The target is a DUF1799 domain-containing protein from Oceanospirillum sediminis, and the binder is a nanobody, a single antibody domain that makes contact mainly through three loops, CDR1 to CDR3. The site poses a mixed chemical problem. Target helices offer a greasy surface built from Trp8, Leu11, Phe14, Leu15, Leu62 and Ile63, while Glu6, Arg70 and Lys74 place charges around it. A binder must cover the greasy part without stranding polar groups there, and must also live with the charges. Both the structures and the outcomes described here are computed by a predictive model; no experiment has tested them. Residues are numbered sequentially along each chain, not by an antibody scheme.

Target sequence: MDVLPENWLALQIFLQCQTQWRVIAGMGGAFYQGLDYPSVDVVIRLQAPKKKRRKTFQAVQLIEQGALSRINEKN

Starting nanobody, the first parent sequence: QVQLVESGGGLVQAGGSLRLSCAASGYTSDIILMGWFRQAPGKEREGVAAMVLAADAPLYADSVKGRFTISRDKGKNTVYLQMDSLKPEDTATYYCAAFTAENIGTGGLQWGQGTQVTVSS

Folding the sequences together gives this model.
Amino acid sequence: MDVLPENWLALQIFLQCQTQWRVIAGMGGAFYQGLDYPSVDVVIRLQAPKKKRRKTFQAVQLIEQGALSRINEKN
Amino acid sequence: QVQLVESGGGLVQAGGSLRLSCAASGYTSDIILMGWFRQAPGKEREGVAAMVLAADAPLYADSVKGRFTISRDKGKNTVYLQMDSLKPEDTATYYCAAFTAENIGTGGLQWGQGTQVTVSS
Repeated sequence: MDVLPENWLALQIFLQCQTQWRVIAGMGGAFYQGLDYPSVDVVIRLQAPKKKRRKTFQAVQLIEQGALSRINEKN
Repeated sequence: QVQLVESGGGLVQAGGSLRLSCAASGYTSDIILMGWFRQAPGKEREGVAAMVLAADAPLYADSVKGRFTISRDKGKNTVYLQMDSLKPEDTATYYCAAFTAENIGTGGLQWGQGTQVTVSS
């Protein structure tokens, strides 16, 4: 994927969803599993054009993967 | 903590080019994404371009797509914004920003001090 369509919207949605991480307590602190996708879907449906929602979700997932990669490397 | 330092701003004629740099220091292994925002007088700060570092994937605002290119130096914690075909509307203070592991859960960003870009007609 060379450049993500609706690139900035996906980042905005990702940032808006930072309260929606699935987290497990008790592994030396918080362990982040990933974003709650029903919650991400709600934000996408409110902000993204209907025909661009699939690509927007895929872009959010790419950013999520980058976030989880950094968290896991830190531990 | 991550510290961000911008450079490369200045005065340029319409149609010209500038290259902004943002050097990161501190706990740079925490950085998930680095990017550029801008704020013109009397306007809200808006996103310009960002790079998801693990995927080496650029993101662009529609207003700059095709004119601006974000890149990174793989040996350094530095991102660049190549700004071509500049317009007077691009005049703004440009801020480097980073989303780090410390921002998980809050949605905040780490900010640089800003660098002025002025495009004369």

The first step combines two CDR2 mutations, Leu53Tyr + Ala55Tyr. In the parent sequence, Leu53 only grazes target Arg70, and Ala55 has no lasting contact. The double mutant ranks far higher and becomes the new parent sequence. Tyr53 now lies against Arg70, while Tyr55 reaches Asp2, Leu4, Leu62 and Gly66, and its side chain hydrogen-bonds to the backbone of Leu62. Probably the larger aromatic side chains cover surface that the smaller ones left open, though the two contributions cannot be separated.

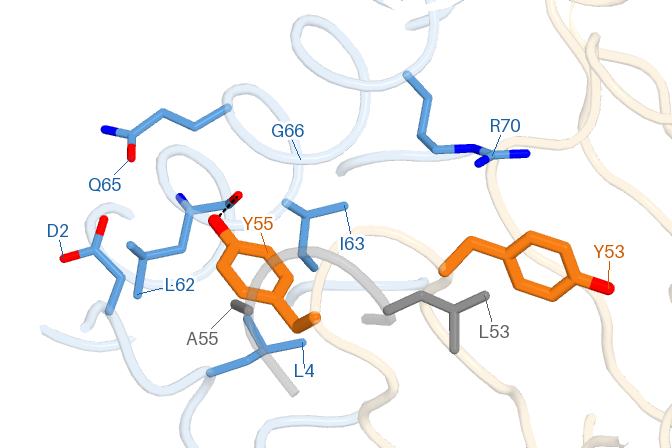
Close-up of Leu53Tyr and Ala55Tyr, with the old side chains gray, the new ones orange and target residues including Leu4, Leu62, Gly66 and Arg70 blue. Throughout, dashed lines are the polar contacts of just the one model drawn; the text counts only contacts that most of the models share.

The next step joins one mutation from each loop: Ile31Thr + Ala50Glu + Gly105Leu. In the parent sequence, the backbone of Ile31 hydrogen-bonds to target Arg70, Ala50 sits against Trp8, and Gly105 pairs backbone to backbone with Gln18. Predicted binding is far weaker, and the parent sequence stays. The model gives no reliable placement for the triple mutant, so its new contacts cannot be read. A plausible contributor is the negative charge of Glu50 beside greasy Trp8, but nothing isolates it from the other two mutations.

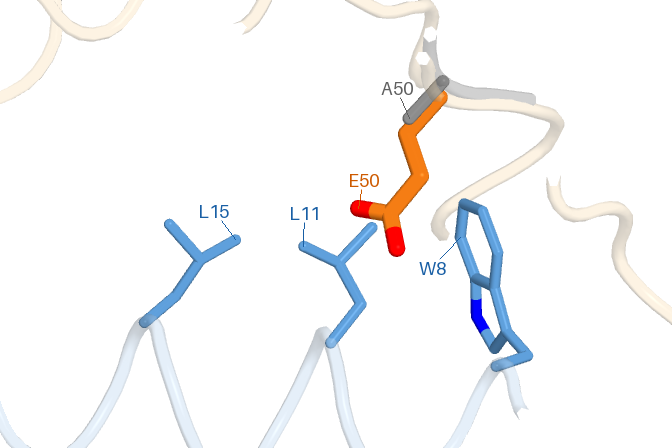
Close-up of Ala50Glu, with the variant laid onto the earlier design's pose near target residues Trp8, Leu11 and Leu15.

Tyr55Val + Ala57Leu comes next, again in CDR2. Tyr55 holds the contacts described above, and Ala57 touches target Leu4. The modelled interface deteriorates, and the pair is not carried forward. Val55 now rests on Gln65 and Leu57 on Leu62, while neighbouring Val52 and Leu59 both lose Leu4. The likely reason is that valine is too small to replace tyrosine's reach and has no polar group to hydrogen-bond; what Leu57 adds or costs remains open.

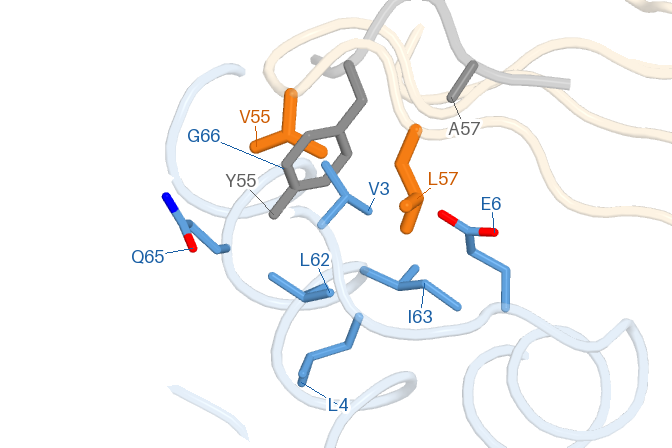
Close-up of Tyr55Val and Ala57Leu near target residues Leu4, Leu62, Gln65 and Gly66.

A single mutation follows, Leu59Thr, at the end of CDR2. Leu59 packs against target Leu4, Glu6, Trp8 and Leu11. The mutant ranks lower than the parent sequence, which is kept. Thr59 hydrogen-bonds through its side chain to the backbone of Asn7 and Trp8, yet of the four packing partners it keeps only Trp8. Here the new hydrogen bonds apparently do not repay the lost greasy contact.

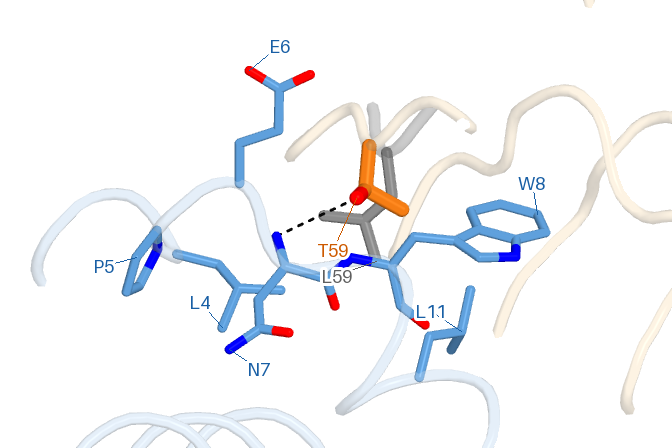
Close-up of Leu59Thr near target residues Leu4, Glu6, Asn7, Trp8 and Leu11.

In CDR3, the step is Ile104Phe. Ile104 packs against target Trp21, Tyr32 and Ile71. With this one mutation predicted affinity increases, and Phe104 enters the parent sequence. It keeps all three contacts and adds Ala67. A larger, aromatic side chain probably suits this partly aromatic patch better, although contacts also shift elsewhere: Asp30, for instance, no longer packs on Lys74 but keeps its salt bridge to it.

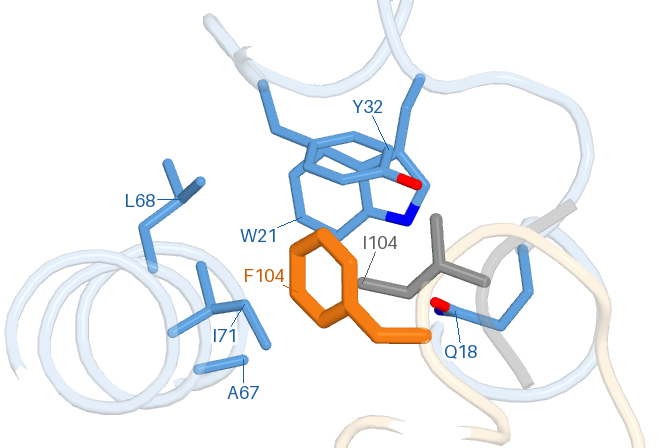
Close-up of Ile104Phe near target residues Trp21, Tyr32, Ala67 and Ile71.

Thr106Ser tests a nearby CDR3 position where the threonine just brushes target Gln18 and Thr19. The mutant ranks level with the parent sequence, which remains in place. Ser106 still brushes Gln18. The two side chains are both small and polar, and neither seems to carry much of the interface.

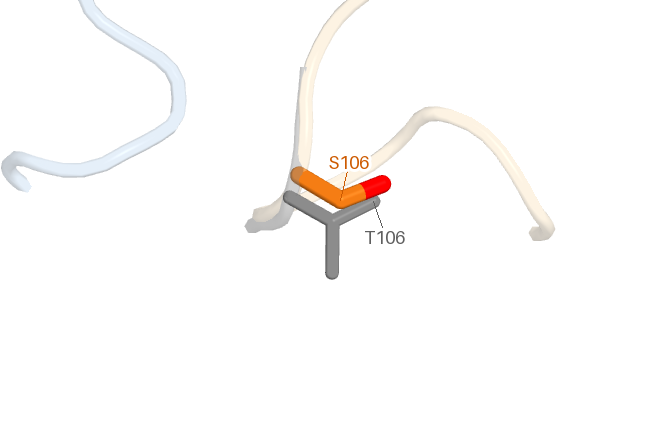
Close-up of Thr106Ser, where no target residue is close enough to be drawn.

Tyr27Asp lies in CDR1, at a residue with no steady target contact. Predicted binding is essentially unchanged, so the parent sequence stands. Asp27 makes no steady contact either, which fits a position outside the interface: even a swap from aromatic to charged goes unnoticed.

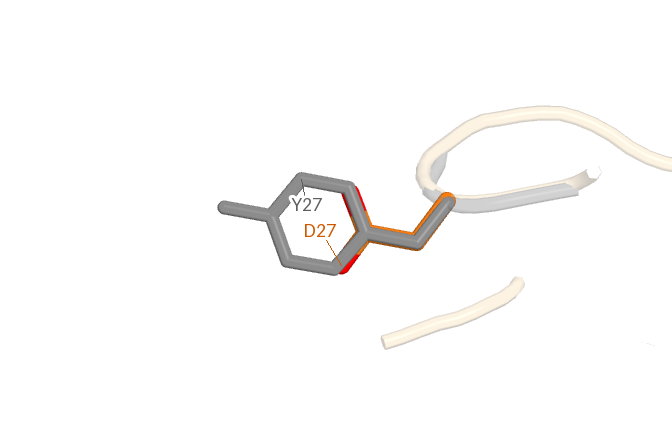
Close-up of Tyr27Asp, where no target residue is close enough to be drawn.

Ser29Arg + Asn103Asp pairs a CDR1 mutation with one in CDR3. Ser29 lightly touches target Arg70 and Lys74, and Asn103 lightly touches Gln18. The modelled interface deteriorates and the pair is dropped. Arg29 now leans on Lys74, Asp103 has no steady contact, and the backbone of Gly105 loses its hydrogen bond to Gln18. Bringing a positive arginine up to a positive lysine is a likely cost, though the share due to Asp103 is unknown.

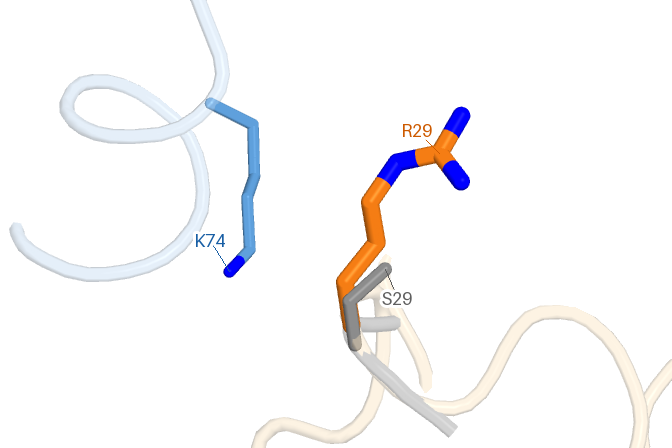
Close-up of Ser29Arg beside target residue Lys74.

Three mutations arrive together in Asp30Ser + Ala50Val + Phe99Leu. Asp30 forms a salt bridge with target Lys74, Ala50 packs on Trp8, and Phe99 covers Phe14, Leu15 and Gln18. The triple mutant ranks higher and becomes the parent sequence. Ser30 merely skims Arg70, Val50 touches both Trp8 and Leu11, and Leu99 keeps only Phe14, while Leu33 gains Phe14 and Leu15. Val50's larger greasy surface may help, but the gain belongs to the set; it does show that losing the salt bridge can be tolerated in this combination.

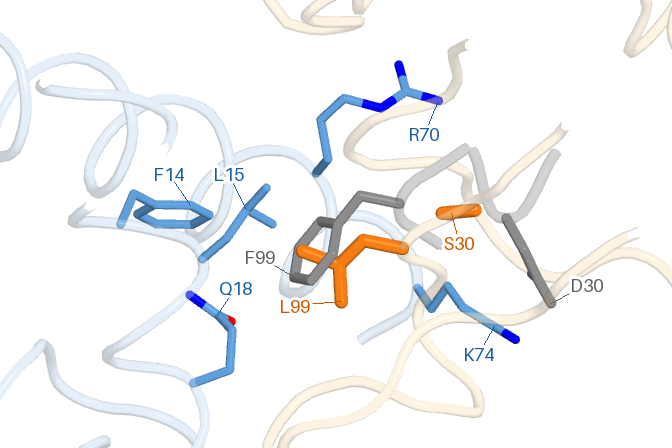
Close-up of Asp30Ser and Phe99Leu near target residues Phe14, Leu15, Gln18, Arg70 and Lys74.

Ala101Val enlarges a CDR3 side chain that only skims target Ile71. Predicted affinity decreases, and Ala101 is retained. Val101 packs properly on Ile71, and Ile32 gains the same partner, whereas Leu33 loses Leu11. These contacts do not clearly explain the result; more greasy contact at this spot is simply not rewarded.

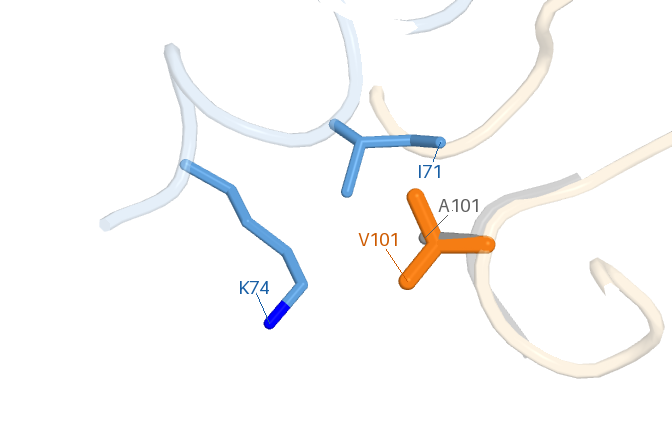
Close-up of Ala101Val near target residues Ile71 and Lys74.

Ser30Ala returns to CDR1, where Ser30 skims target Arg70. The outcome is a tie, and the parent sequence is unchanged. Ala30 skims Arg70 in the same way, so the serine's polar group appears to matter little.

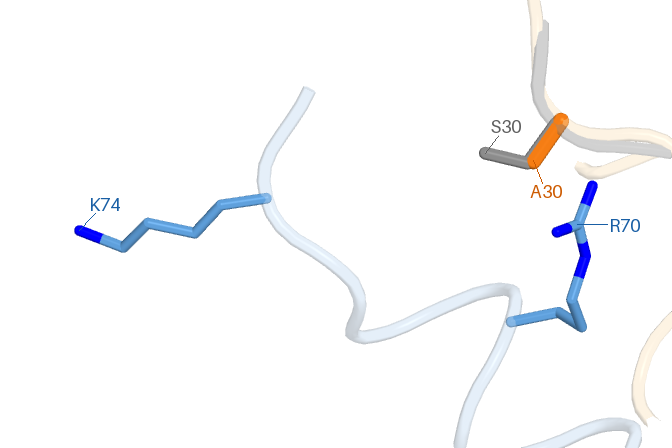
Close-up of Ser30Ala near target residues Arg70 and Lys74.

Tyr55Ile + Phe104Asn alters two loops at once. Tyr55 spans target Asp2, Leu4, Leu62 and Gly66 and hydrogen-bonds to the backbone of Leu62; Phe104 packs on Trp21, Tyr32, Ala67 and Ile71. The double mutant ranks far lower and is left behind. Ile55 retains only Leu62, and Asn104 keeps Trp21, with a hydrogen bond, and Ile71. Both positions lose aromatic surface, the probable cause, but their shares cannot be told apart.

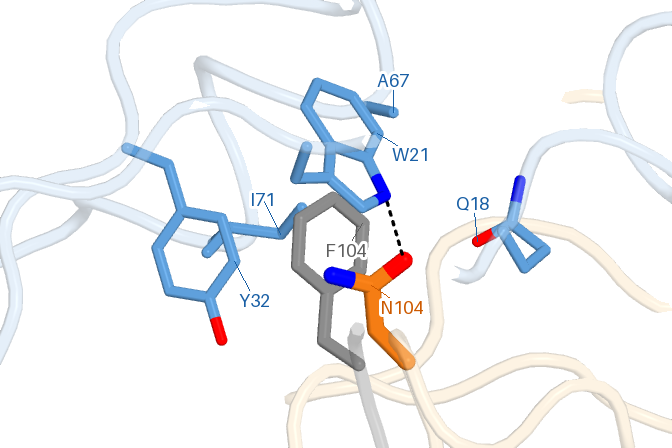
Close-up of Phe104Asn near target residues Trp21, Tyr32, Ala67 and Ile71.

With Ser29Asn, the CDR1 residue being replaced has no steady target contact in the current parent sequence. The mutant ranks about equal, and Ser29 stays. Asn29 grazes Arg70, while Leu33 loses Leu11 and Leu15. An uncharged polar side chain seems acceptable here.

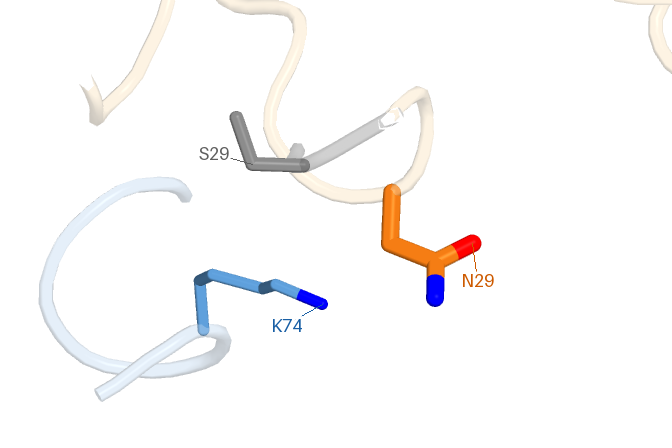
Close-up of Ser29Asn near target residue Lys74, with the old binder laid onto the new pose.

Tyr55Val + Leu59His changes two CDR2 residues that share target Leu4; Leu59 also packs on Glu6, Trp8 and Leu11. Predicted binding is weaker, and neither mutation is adopted. Val55 keeps only Leu4, whereas His59 holds all of leucine's partners and adds Asn7. The shrunken contact at position 55 is the more visible loss, but a cost from the more polar histidine cannot be excluded.

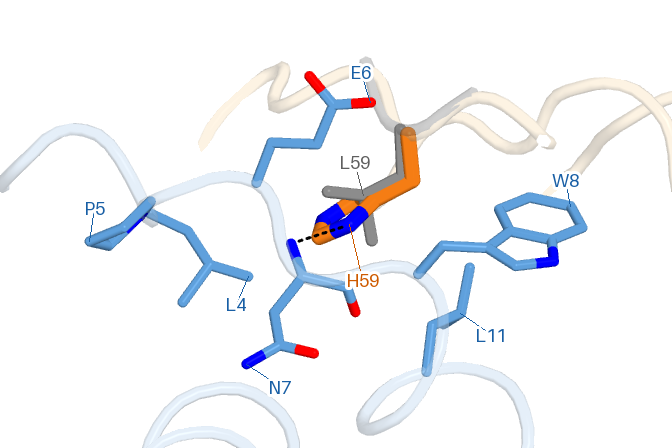
Close-up of Leu59His near target residues Leu4, Glu6, Asn7, Trp8 and Leu11.

Ala54Val + Tyr55Val places two valines side by side. Ala54 packs on target Gly66 and Arg70, next to the broad footprint of Tyr55. The modelled interface deteriorates sharply, and the parent sequence is kept. Val54 holds the same two partners, but Val55 touches only Met1, and Leu33 and Val52 lose contacts too. Loss of tyrosine's size and polar group probably contributes; whether Val54 adds harm is unresolved.

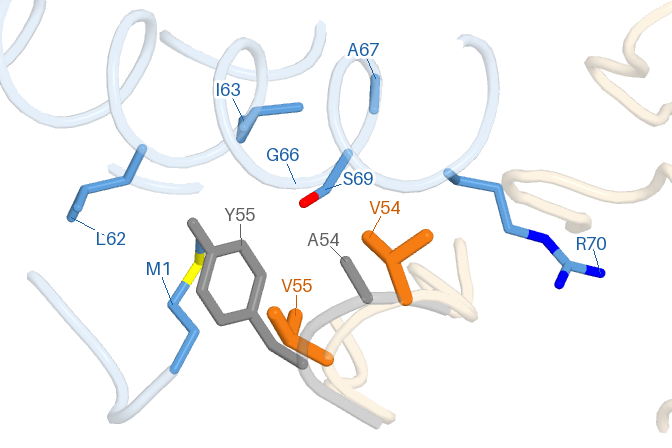
Close-up of Ala54Val and Tyr55Val near target residues Met1, Leu62, Gly66 and Arg70.

Ser30Glu puts a negative charge where serine skims target Arg70. Predicted affinity stays about the same, and Ser30 is kept. Glu30 packs on Arg70 and forms a salt bridge with it, but also sits near the like charge of target Glu73, which may offset the benefit.

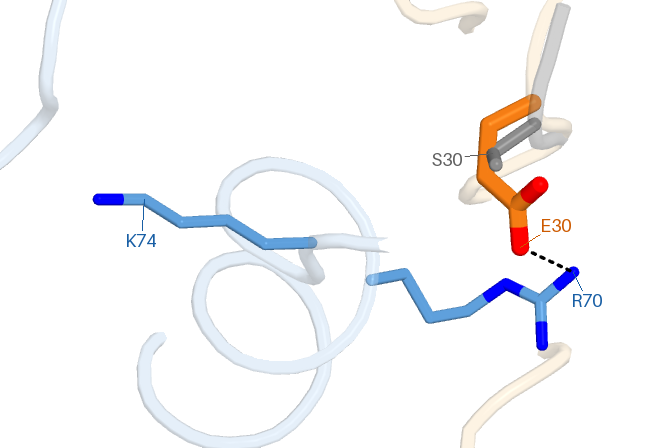
Close-up of Ser30Glu near target residues Arg70 and Lys74.

Tyr27Trp revisits the CDR1 residue that has no steady contact with the target. The mutant ranks level, and the parent sequence stands. Trp27 finds no steady partner either, so its added aromatic bulk has nothing evident to act on.

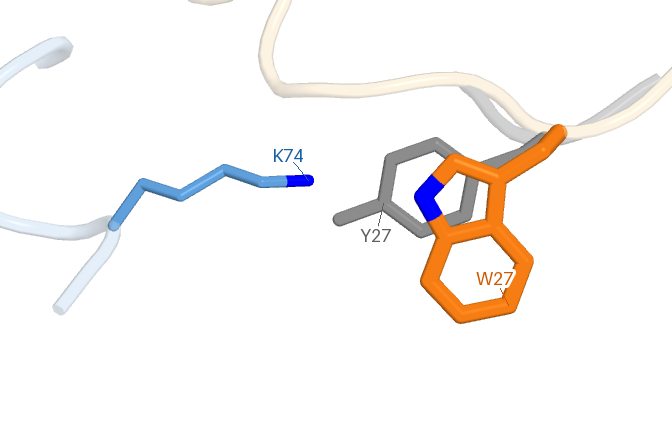
Close-up of Tyr27Trp near target residue Lys74.

The best design overall is therefore the one set by Asp30Ser + Ala50Val + Phe99Leu, built on the earlier Tyr53, Tyr55 and Phe104. It ranks far higher than the starting nanobody, and its modelled interface is confident.

Best design: QVQLVESGGGLVQAGGSLRLSCAASGYTSSIILMGWFRQAPGKEREGVAVMVYAYDAPLYADSVKGRFTISRDKGKNTVYLQMDSLKPEDTATYYCAALTAENFGTGGLQWGQGTQVTVSS

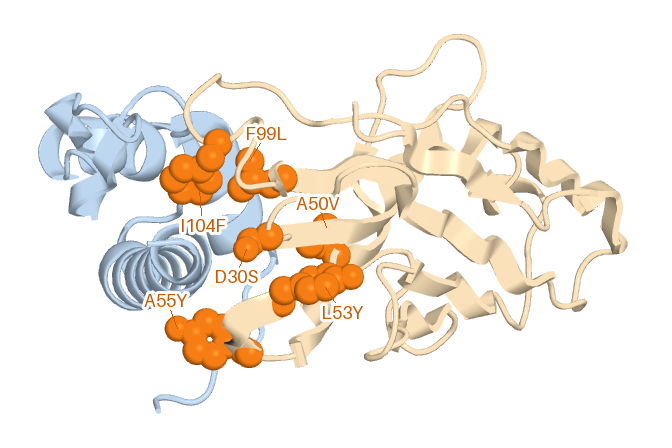
The whole complex, with the target pale blue, the binder pale orange and the side chains that differ from the start as orange spheres.

For this target, the predictions favor a binder that covers the greasy helices with well-sized hydrophobic and aromatic side chains. Position 55 appears to want tyrosine: every step that replaces it with valine or isoleucine ranks lower, though always alongside another mutation. Position 59 favors leucine, since threonine alone is worse; histidine was tried only together with Tyr55Val. Position 104 favors phenylalanine over isoleucine, a comparison made in isolation, and asparagine fares badly in a pair. Valine at 50 and tyrosine at 53 belong to successful combinations, so their own value is less certain. Positions 27 and 30 tolerate very different side chains, and a new salt bridge at 30 brings no predicted gain. The predictions advise against shrinking residue 55, making 59 or 104 more polar, or enlarging Ala101. With less certainty, because other mutations came along, they also caution against a negative charge at 50 beside Trp8 and a positive one at 29 beside Lys74.